Substitutions in a minibinder against ferredoxin:thioredoxin reductase

The target is ferredoxin:thioredoxin reductase from the TACK group.

Target sequence: MEQVRERAENDATTYGYYLTSDKEILQNLLEGLEKNEGRYGYPSCPCRLASGKIEYDRDIICPCDYRDPDIEEHGFCYCALYVRKDVHDGKKPIKPIPERRPQEKQMNAYKNSPETQIQETTKESKPSAPKMKLYYCRQCGYVCFREEPPYICPICKAKKEMFAEVTAPT

Starting binder: QKSRREIFIEFLQELRPFLLRINEMMFNGFQDEHRAREHIRLFARLFAKENGFRSVLIEMIFEPVGKSRKMNIDMRIRFQ

Predicted complex (target, then binder):
Amino acid sequence: MEQVRERAENDATTYGYYLTSDKEILQNLLEGLEKNEGRYGYPSCPCRLASGKIEYDRDIICPCDYRDPDIEEHGFCYCALYVRKDVHDGKKPIKPIPERRPQEKQMNAYKNSPETQIQETTKESKPSAPKMKLYYCRQCGYVCFREEPPYICPICKAKKEMFAEVTAPT
Amino acid sequence: QKSRREIFIEFLQELRPFLLRINEMMFNGFQDEHRAREHIRLFARLFAKENGFRSVLIEMIFEPVGKSRKMNIDMRIRFQ
């Protein structure tokens, strides 16, 4: 963690940028970079889905190819880790910005999912993390990604027992 | 010659690991929800195209899980 923070601080200083002044967001983003470096072997952007293959992810290795133009145009990068001085000083808010990454590059993460890599790095968050599952209402098709299905389907009013859990394909 | 129900279940089976990955990316509240919506829509459009649909419409509701970085995600999905 300290090495990840120092690298980000040094890079921001080198380019005349700042790190976000929001301490909670900063901590979360630095944790995401460290987790991605452990998972993939490179610090992939914590706000983007990596394919898990470096040849497809080079443009989103932090600092990413899109940081500088995003800071120039909006005042912060896609993750809002790196910010311009006016954003750092609280003169401009952080808002959602358009994804500058071309769509065909985004699709690599969808077509080349690294499912086995996810399992190798889960031990750091396992004790207290909610176990999220996917359910659907067998009557109307309402879908929910939650720890448990709702007691009543919001659409068709079926009871909780009408929900089925989605598991791995057989 | 898959039925629409079979295709729907197959979509959900592929979506499940993707949602787990998206939930890990919930670092920044409001901005993370916006990004998650866009990722889910793009995933669904890719699936629709690969399975011969012209489009897909997804309505989504996000709800935080306590103080964790996880989100409940409810969806209504219509392939066309």
């Amino acid at each position: 963690m300290e090495q990840v923070r120092e690298r980000a601080e040094n890079d921001a200083t080198t380019y005349g940028y700042y790190l976000t002044s929001d301490k909670e967001i900063l901590q979360n983003l630095l944790e995401g970079l460290e987790k991605n470096e452990g998972r993939y072997g490179y610090p992939s952007c914590p706000c983007r889905l990596a394919s898990g293959k470096i040849e497809y992810d080079r443009d989103i290795i932090c600092p990413c190819d899109y940081r500088d133009p995003d800071i120039e145009e909006h005042g912060f990068c896609y993750c809002a880790l790196y910010v311009r001085k006016d954003v750092h000083d609280g003169k401009k808010p952080i808002k959602p910005i358009p994804e500058r990454r071309p769509q065909e590059k985004q699709m690599n993460a969808y077509k080349n999912s690294p499912e086995t890599q996810i399992q190798e790095t889960t031990k750091e968050s396992k004790p207290s993390a909610p176990k999220m599952k996917l359910y659907y209402c067998r009557q109307c098709g309402y879908v929910c990604f939650r720890e448990e299905p709702p007691y009543i389907c919001p659409i068709c009013k079926a009871k909780k027992e009408m929900f089925a859990e989605v598991t791995a394909p057989t | 010659q898959k039925s629409r129900r079979e295709i729907f279940i197959e979509f959900l089976q592929e979506l499940r690991p993707f949602l787990l990955r998206i939930n890990e990316m919930m670092f920044n509240g409001f901005q993370d929800e916006h990004r998650a919506r866009e990722h889910i829509r793009l995933f669904a459009r890719l699936f629709a195209k690969e399975n011969g649909f012209r489009s897909v419409l997804i309505e989504m509701i996000f709800e935080p899980v306590g103080k964790s970085r996880k989100m409940n995600i409810d969806m209504r999905i219509r392939f066309q």

All structures and binding changes here are computed predictions, not laboratory measurements.

1. Which binds more tightly, the starting binder or a design with F to Y at position 27 and D to G at position 74? F27 touches target N28, G32 and P46, while D74 bonds with target Y142 and R146. The new design is predicted to bind better and becomes the parent, the basis for further substitutions. The binder shifts, Y27 rests on target A129, P130 and M132, and G74 makes little contact. The ring's new setting may help, though either substitution could be responsible.

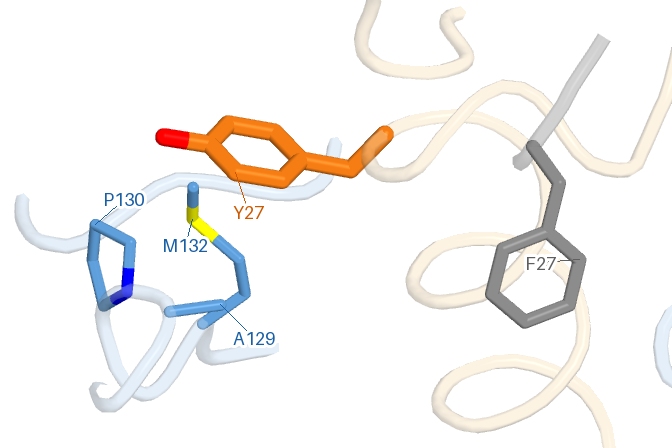
F to Y at position 27 near target A129, P130 and M132, with the old binder overlaid on the new pose (old side chain gray, new orange, target blue). These views use one predicted model apiece and draw its polar contacts as dashes; the discussion ignores those that don't recur across predictions.

2. Could E to Q at position 24 and I to W at position 73 boost binding? E24 forms a salt bridge with target R39, and I73 lies against target F145. No, predicted binding falls sharply, and the parent stays. Q24 only grazes target S128, while W73 keeps the F145 contact and adds a backbone hydrogen bond. The lost charge pair or the bulkier ring may be the cost.

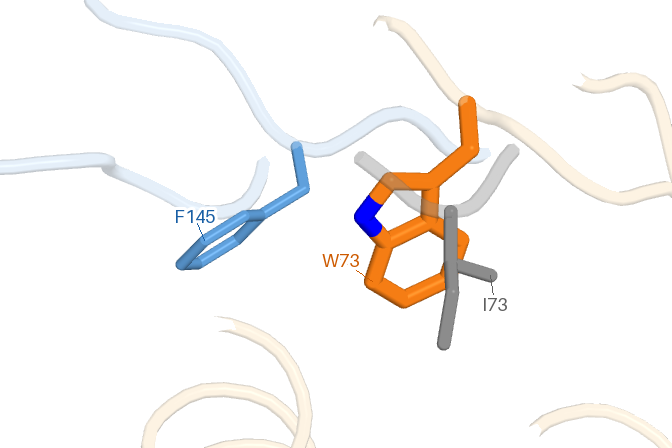
I to W at position 73 beside target F145.

3. What's the verdict on F to Y at position 30, a loop residue covering target N28, L29, G32, P46 and C47? Neutral: predicted binding is about unchanged, and F30 stays. Y30 keeps all those contacts except G32, suggesting that either ring serves.

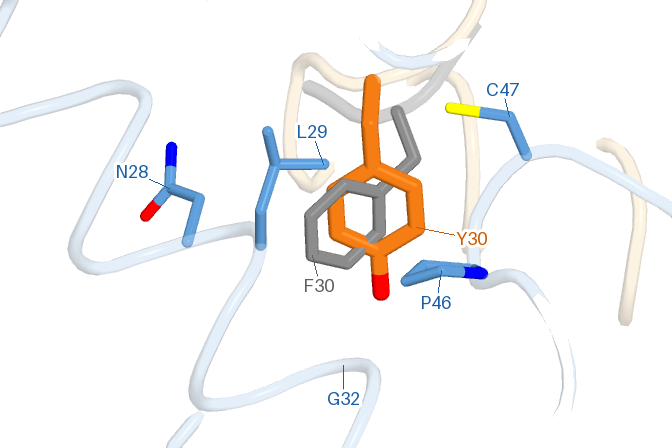
F to Y at position 30 among target N28, L29, G32, P46 and C47.

4. Is binding diminished by I to L at position 22 and R to E at position 35? I22, in the first helix, touches target L49, while R35, in the second, hydrogen-bonds to target Y78 and I97. Yes, it is predicted to weaken, so both are dropped. The new residues scarcely reach L49 and Y78. Glutamate cannot replace arginine as a donor to backbone carbonyls, though looser packing at position 22 may also matter.

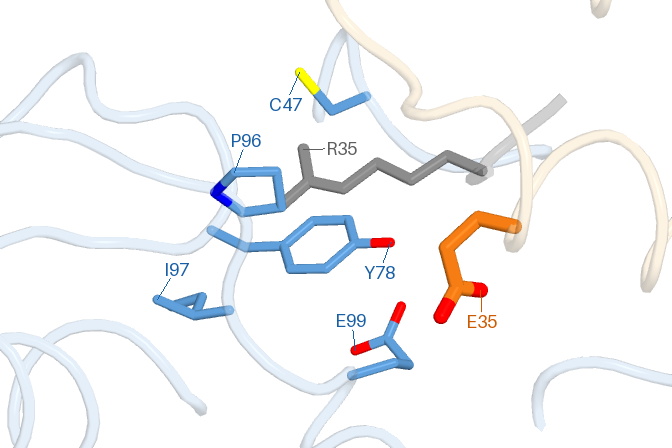
R to E at position 35 near target Y78, P96 and I97.

5. Is F to L at position 18 with K to S at position 70 an upgrade? F18 meets target L49, A109, Y110 and S113, while loop residue K70 has no lasting partner. Yes, a predicted upgrade, and this becomes the parent. L18 retains L49 and Y110, S70 reaches target P130, and the binder's first helix gains contacts with target L134 and Y136. Smaller side chains may let the binder settle more snugly.

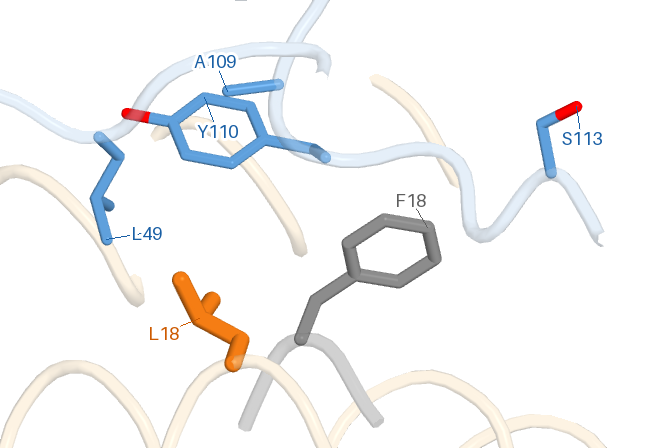
F to L at position 18 near target L49, A109, Y110 and S113.

6. Which binds more tightly, the parent or a design with Y to F at position 27? Y27 lies along target S128, A129 and P130. The parent does in the prediction, and is kept. F27 moves to target N28, L29, P46 and C47. Since only a hydroxyl is removed, that group probably favors the ring's placement by P130.

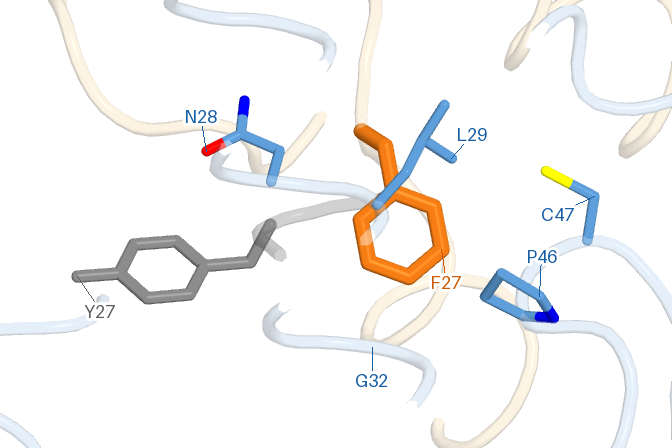
Y to F at position 27 near target N28, L29, P46 and C47, with the old binder overlaid on the new pose.

7. Could E to F at position 24 and M to Q at position 75 strengthen binding? E24 pairs with target R39, and strand residue M75 holds target V143 through packing and a backbone hydrogen bond. No, binding is expected to be far weaker, and neither is kept. F24 touches target T121 instead, and Q75 only skims target Y142 and V143. Losing the salt bridge, loosening the strand pairing, or both could explain it.

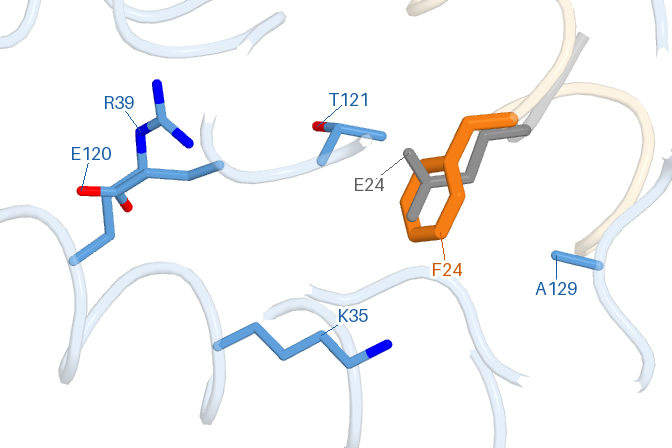
E to F at position 24, with target K35, R39 and T121.

8. What's the verdict on Q to M at position 31, a loop residue that just brushes target C47? Favorable: predicted binding improves, making this the parent. M31 settles against target L49, whose hydrophobic side chain probably suits methionine better than a polar amide.

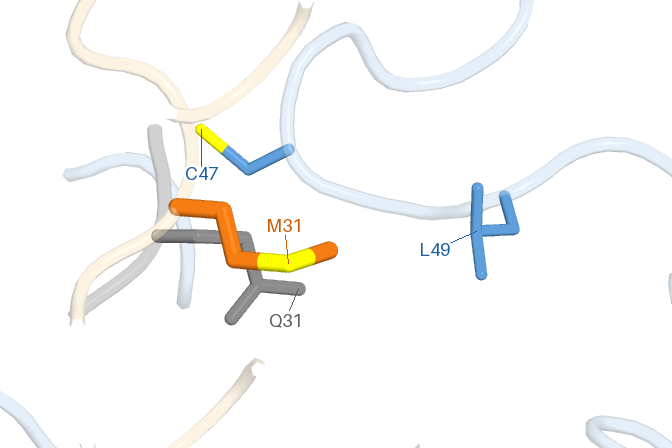
Q to M at position 31 near target C47 and L49.

9. Is binding diminished by E to R at position 24 and F to E at position 30? E24 pairs with target K35 and R39, and F30 covers the patch around target L29 and P46. Yes, modelled binding is weaker, so the parent stands. R24 finds target E115 but sits near the like-charged R39, and E30 hardly engages the patch. Repulsion and lost ring packing are both plausible causes.

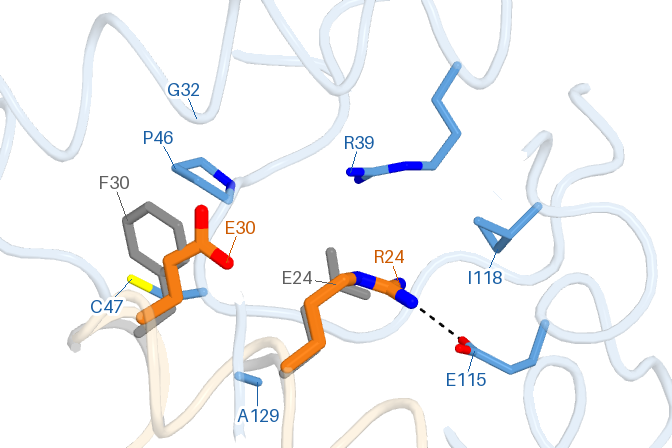
E to R at position 24 and F to E at position 30, with target G32, R39, P46, C47 and E115.

10. Is L to M at position 19 with V to L at position 65 an upgrade? L19 touches target L134 and F145, and loop residue V65 touches target P130 and M132. No, more of a predicted sidegrade, and it is set aside. M19 keeps only F145, while L65 keeps both partners. Similar hydrophobic side chains seem to serve equally well.

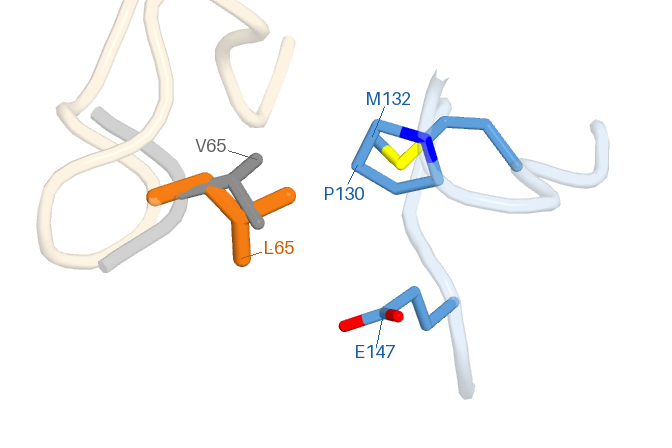
V to L at position 65 near target P130, M132 and E147.

11. Which holds the target more tightly, the parent or a design with M to E at position 31? M31 rests on target L49. The parent does, by a wide predicted margin, and remains. E31 finds no stable partner, and binder E50 loses its salt bridge to target K111. A charge is probably poorly suited to this spot beside leucine.

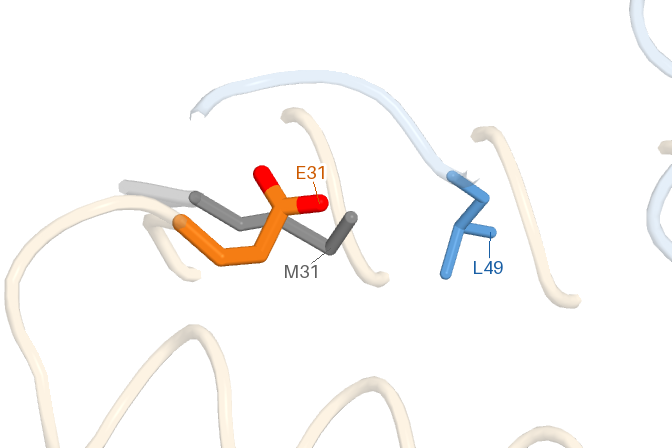
M to E at position 31 beside target L49.

12. Could R to T at position 76 and I to V at position 77 boost binding? These strand residues touch target I155 and V143, respectively. No, predicted binding stays level, and the parent is retained. T76 still meets I155, but V77 loses its contact. New packing of binder L46 against target Y110 and K111 may compensate.

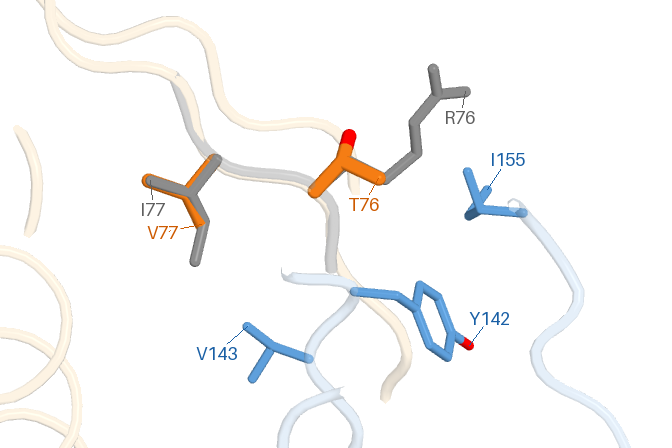
R to T at position 76 and I to V at position 77 near target Y142, V143 and I155.

13. What's the verdict on L to A at position 12 and N to D at position 72? L12 nestles among target L134, Y136, V143 and V166, and N72 touches target R146. Neutral in predicted binding, so neither carries forward. A12 keeps only V166, while D72 forms a salt bridge with R146. A loss and a gain may be cancelling.

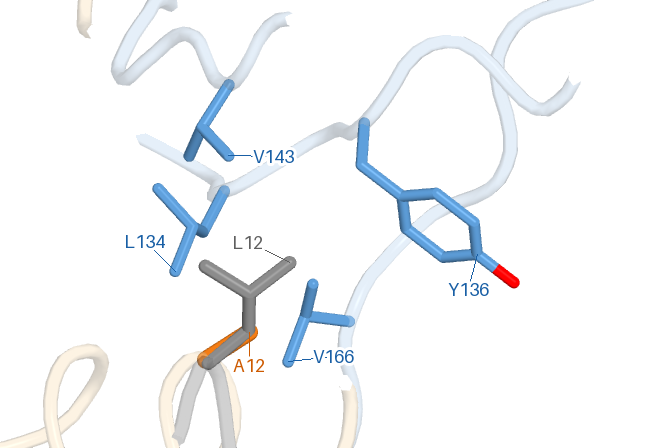
L to A at position 12 among target L134, Y136, V143 and V166.

14. Is binding diminished by N to S at position 23? N23 hydrogen-bonds to the backbone of target P130 and touches target M132 and F145. No, it is predicted to hold level, and the parent stays. S23 keeps only F145, so the other contacts appear dispensable.

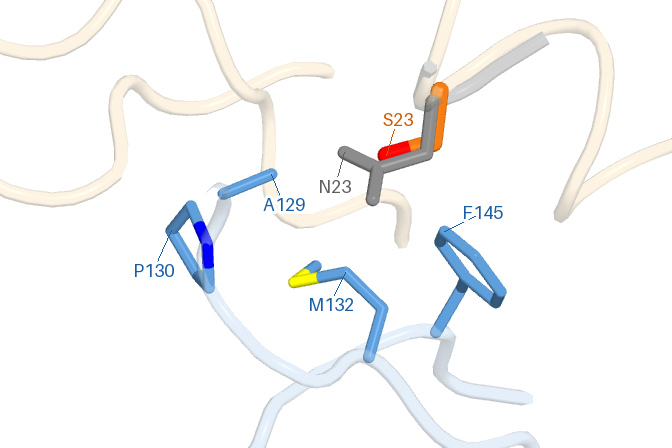
N to S at position 23 near target P130, M132 and F145.

15. Is R to L at position 5 an upgrade? R5, early in the first helix, hydrogen-bonds to target Y136. No, computed binding is about equal, and R5 stays. L5 has no consistent contact, suggesting that the bond contributes little.

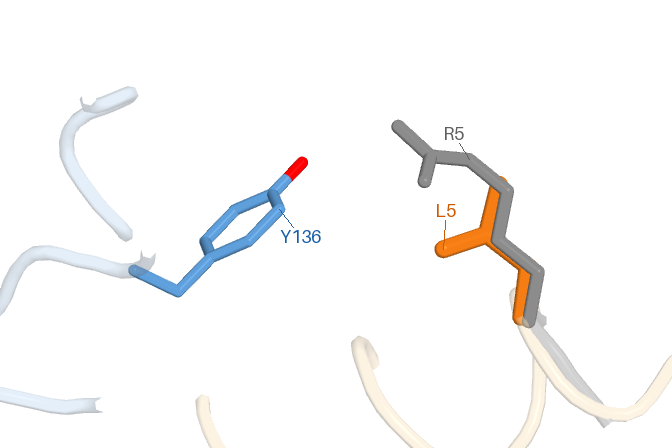
R to L at position 5 beside target Y136.

16. Which binds more tightly, the parent or a design with R to K at position 21 and M to F at position 75? R21 touches target L49 and bonds to the backbone of target A50 and A109, while M75 pairs with target V143. Neither; they are predicted to be equivalent, and the parent remains. K21 keeps only L49. F75 preserves both the packing and the backbone bond, which may be all this position needs.

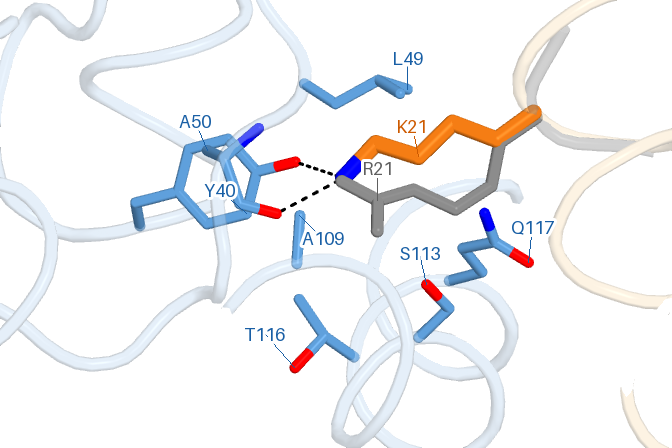
R to K at position 21 near target L49, A50 and A109.

17. Could L to K at position 12 and N to R at position 23 improve binding? L12 sits among target L134, Y136, V143 and V166, and N23 contacts target P130, M132 and F145. No, predicted binding drops steeply, and both are discarded. K12 loses L134, R23 loses the P130 bond, and binder F8 loses target Y136, G141 and V143. Since small residues are tolerated at both positions, added charge or length is a likely cause.

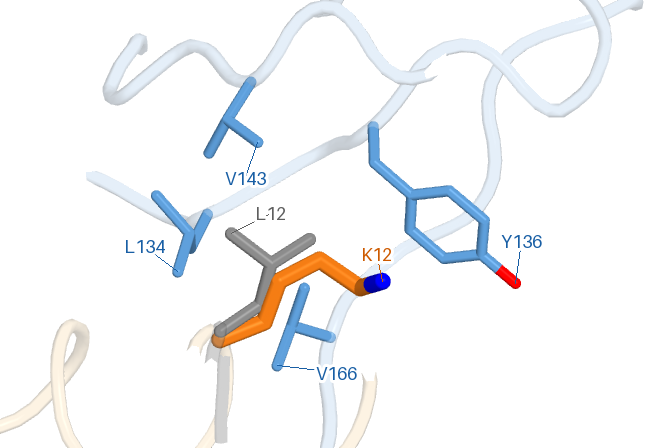
L to K at position 12 among target L134, Y136, V143 and V166.

The best overall is design 8, predicted to bind far better than the start. It carries L18, Y27, M31, S70 and G74.

Final sequence: QKSRREIFIEFLQELRPLLLRINEMMYNGFMDEHRAREHIRLFARLFAKENGFRSVLIEMIFEPVGKSRSMNIGMRIRFQ

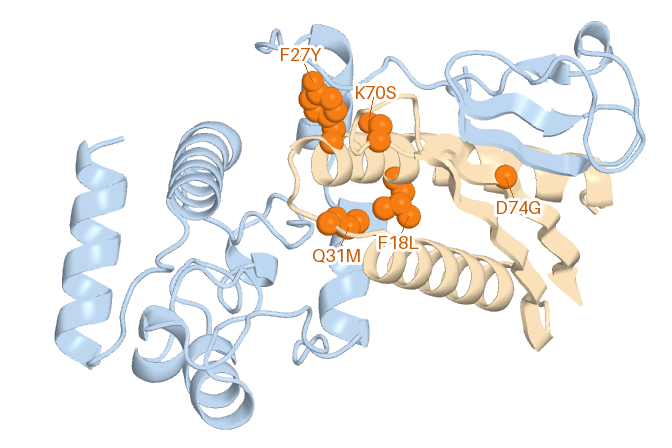
The final complex, with the target pale blue, the binder pale orange and side chains that differ from the start as orange spheres.

What does this target want from a binder? The predictions most directly favor tyrosine over phenylalanine at position 27, along the target's P127 to P130 loop, and methionine at position 31, against target L49. Paired substitutions suggest, less firmly, keeping acidic E24 opposite target K35 and R39, a hydrogen-bond donor such as R35 by target Y78, and an aromatic ring at position 30 over target L29 and P46. They also favor a hydrophobic residue at position 75, where the binder's strand pairs with target V143. Binder L18, S70 and G74 belong to improved designs, but none is tested alone.

The predictions argue against glutamate at position 31, against giving up the negative charge at position 24, and against putting long, positive side chains at positions 12 and 23 together.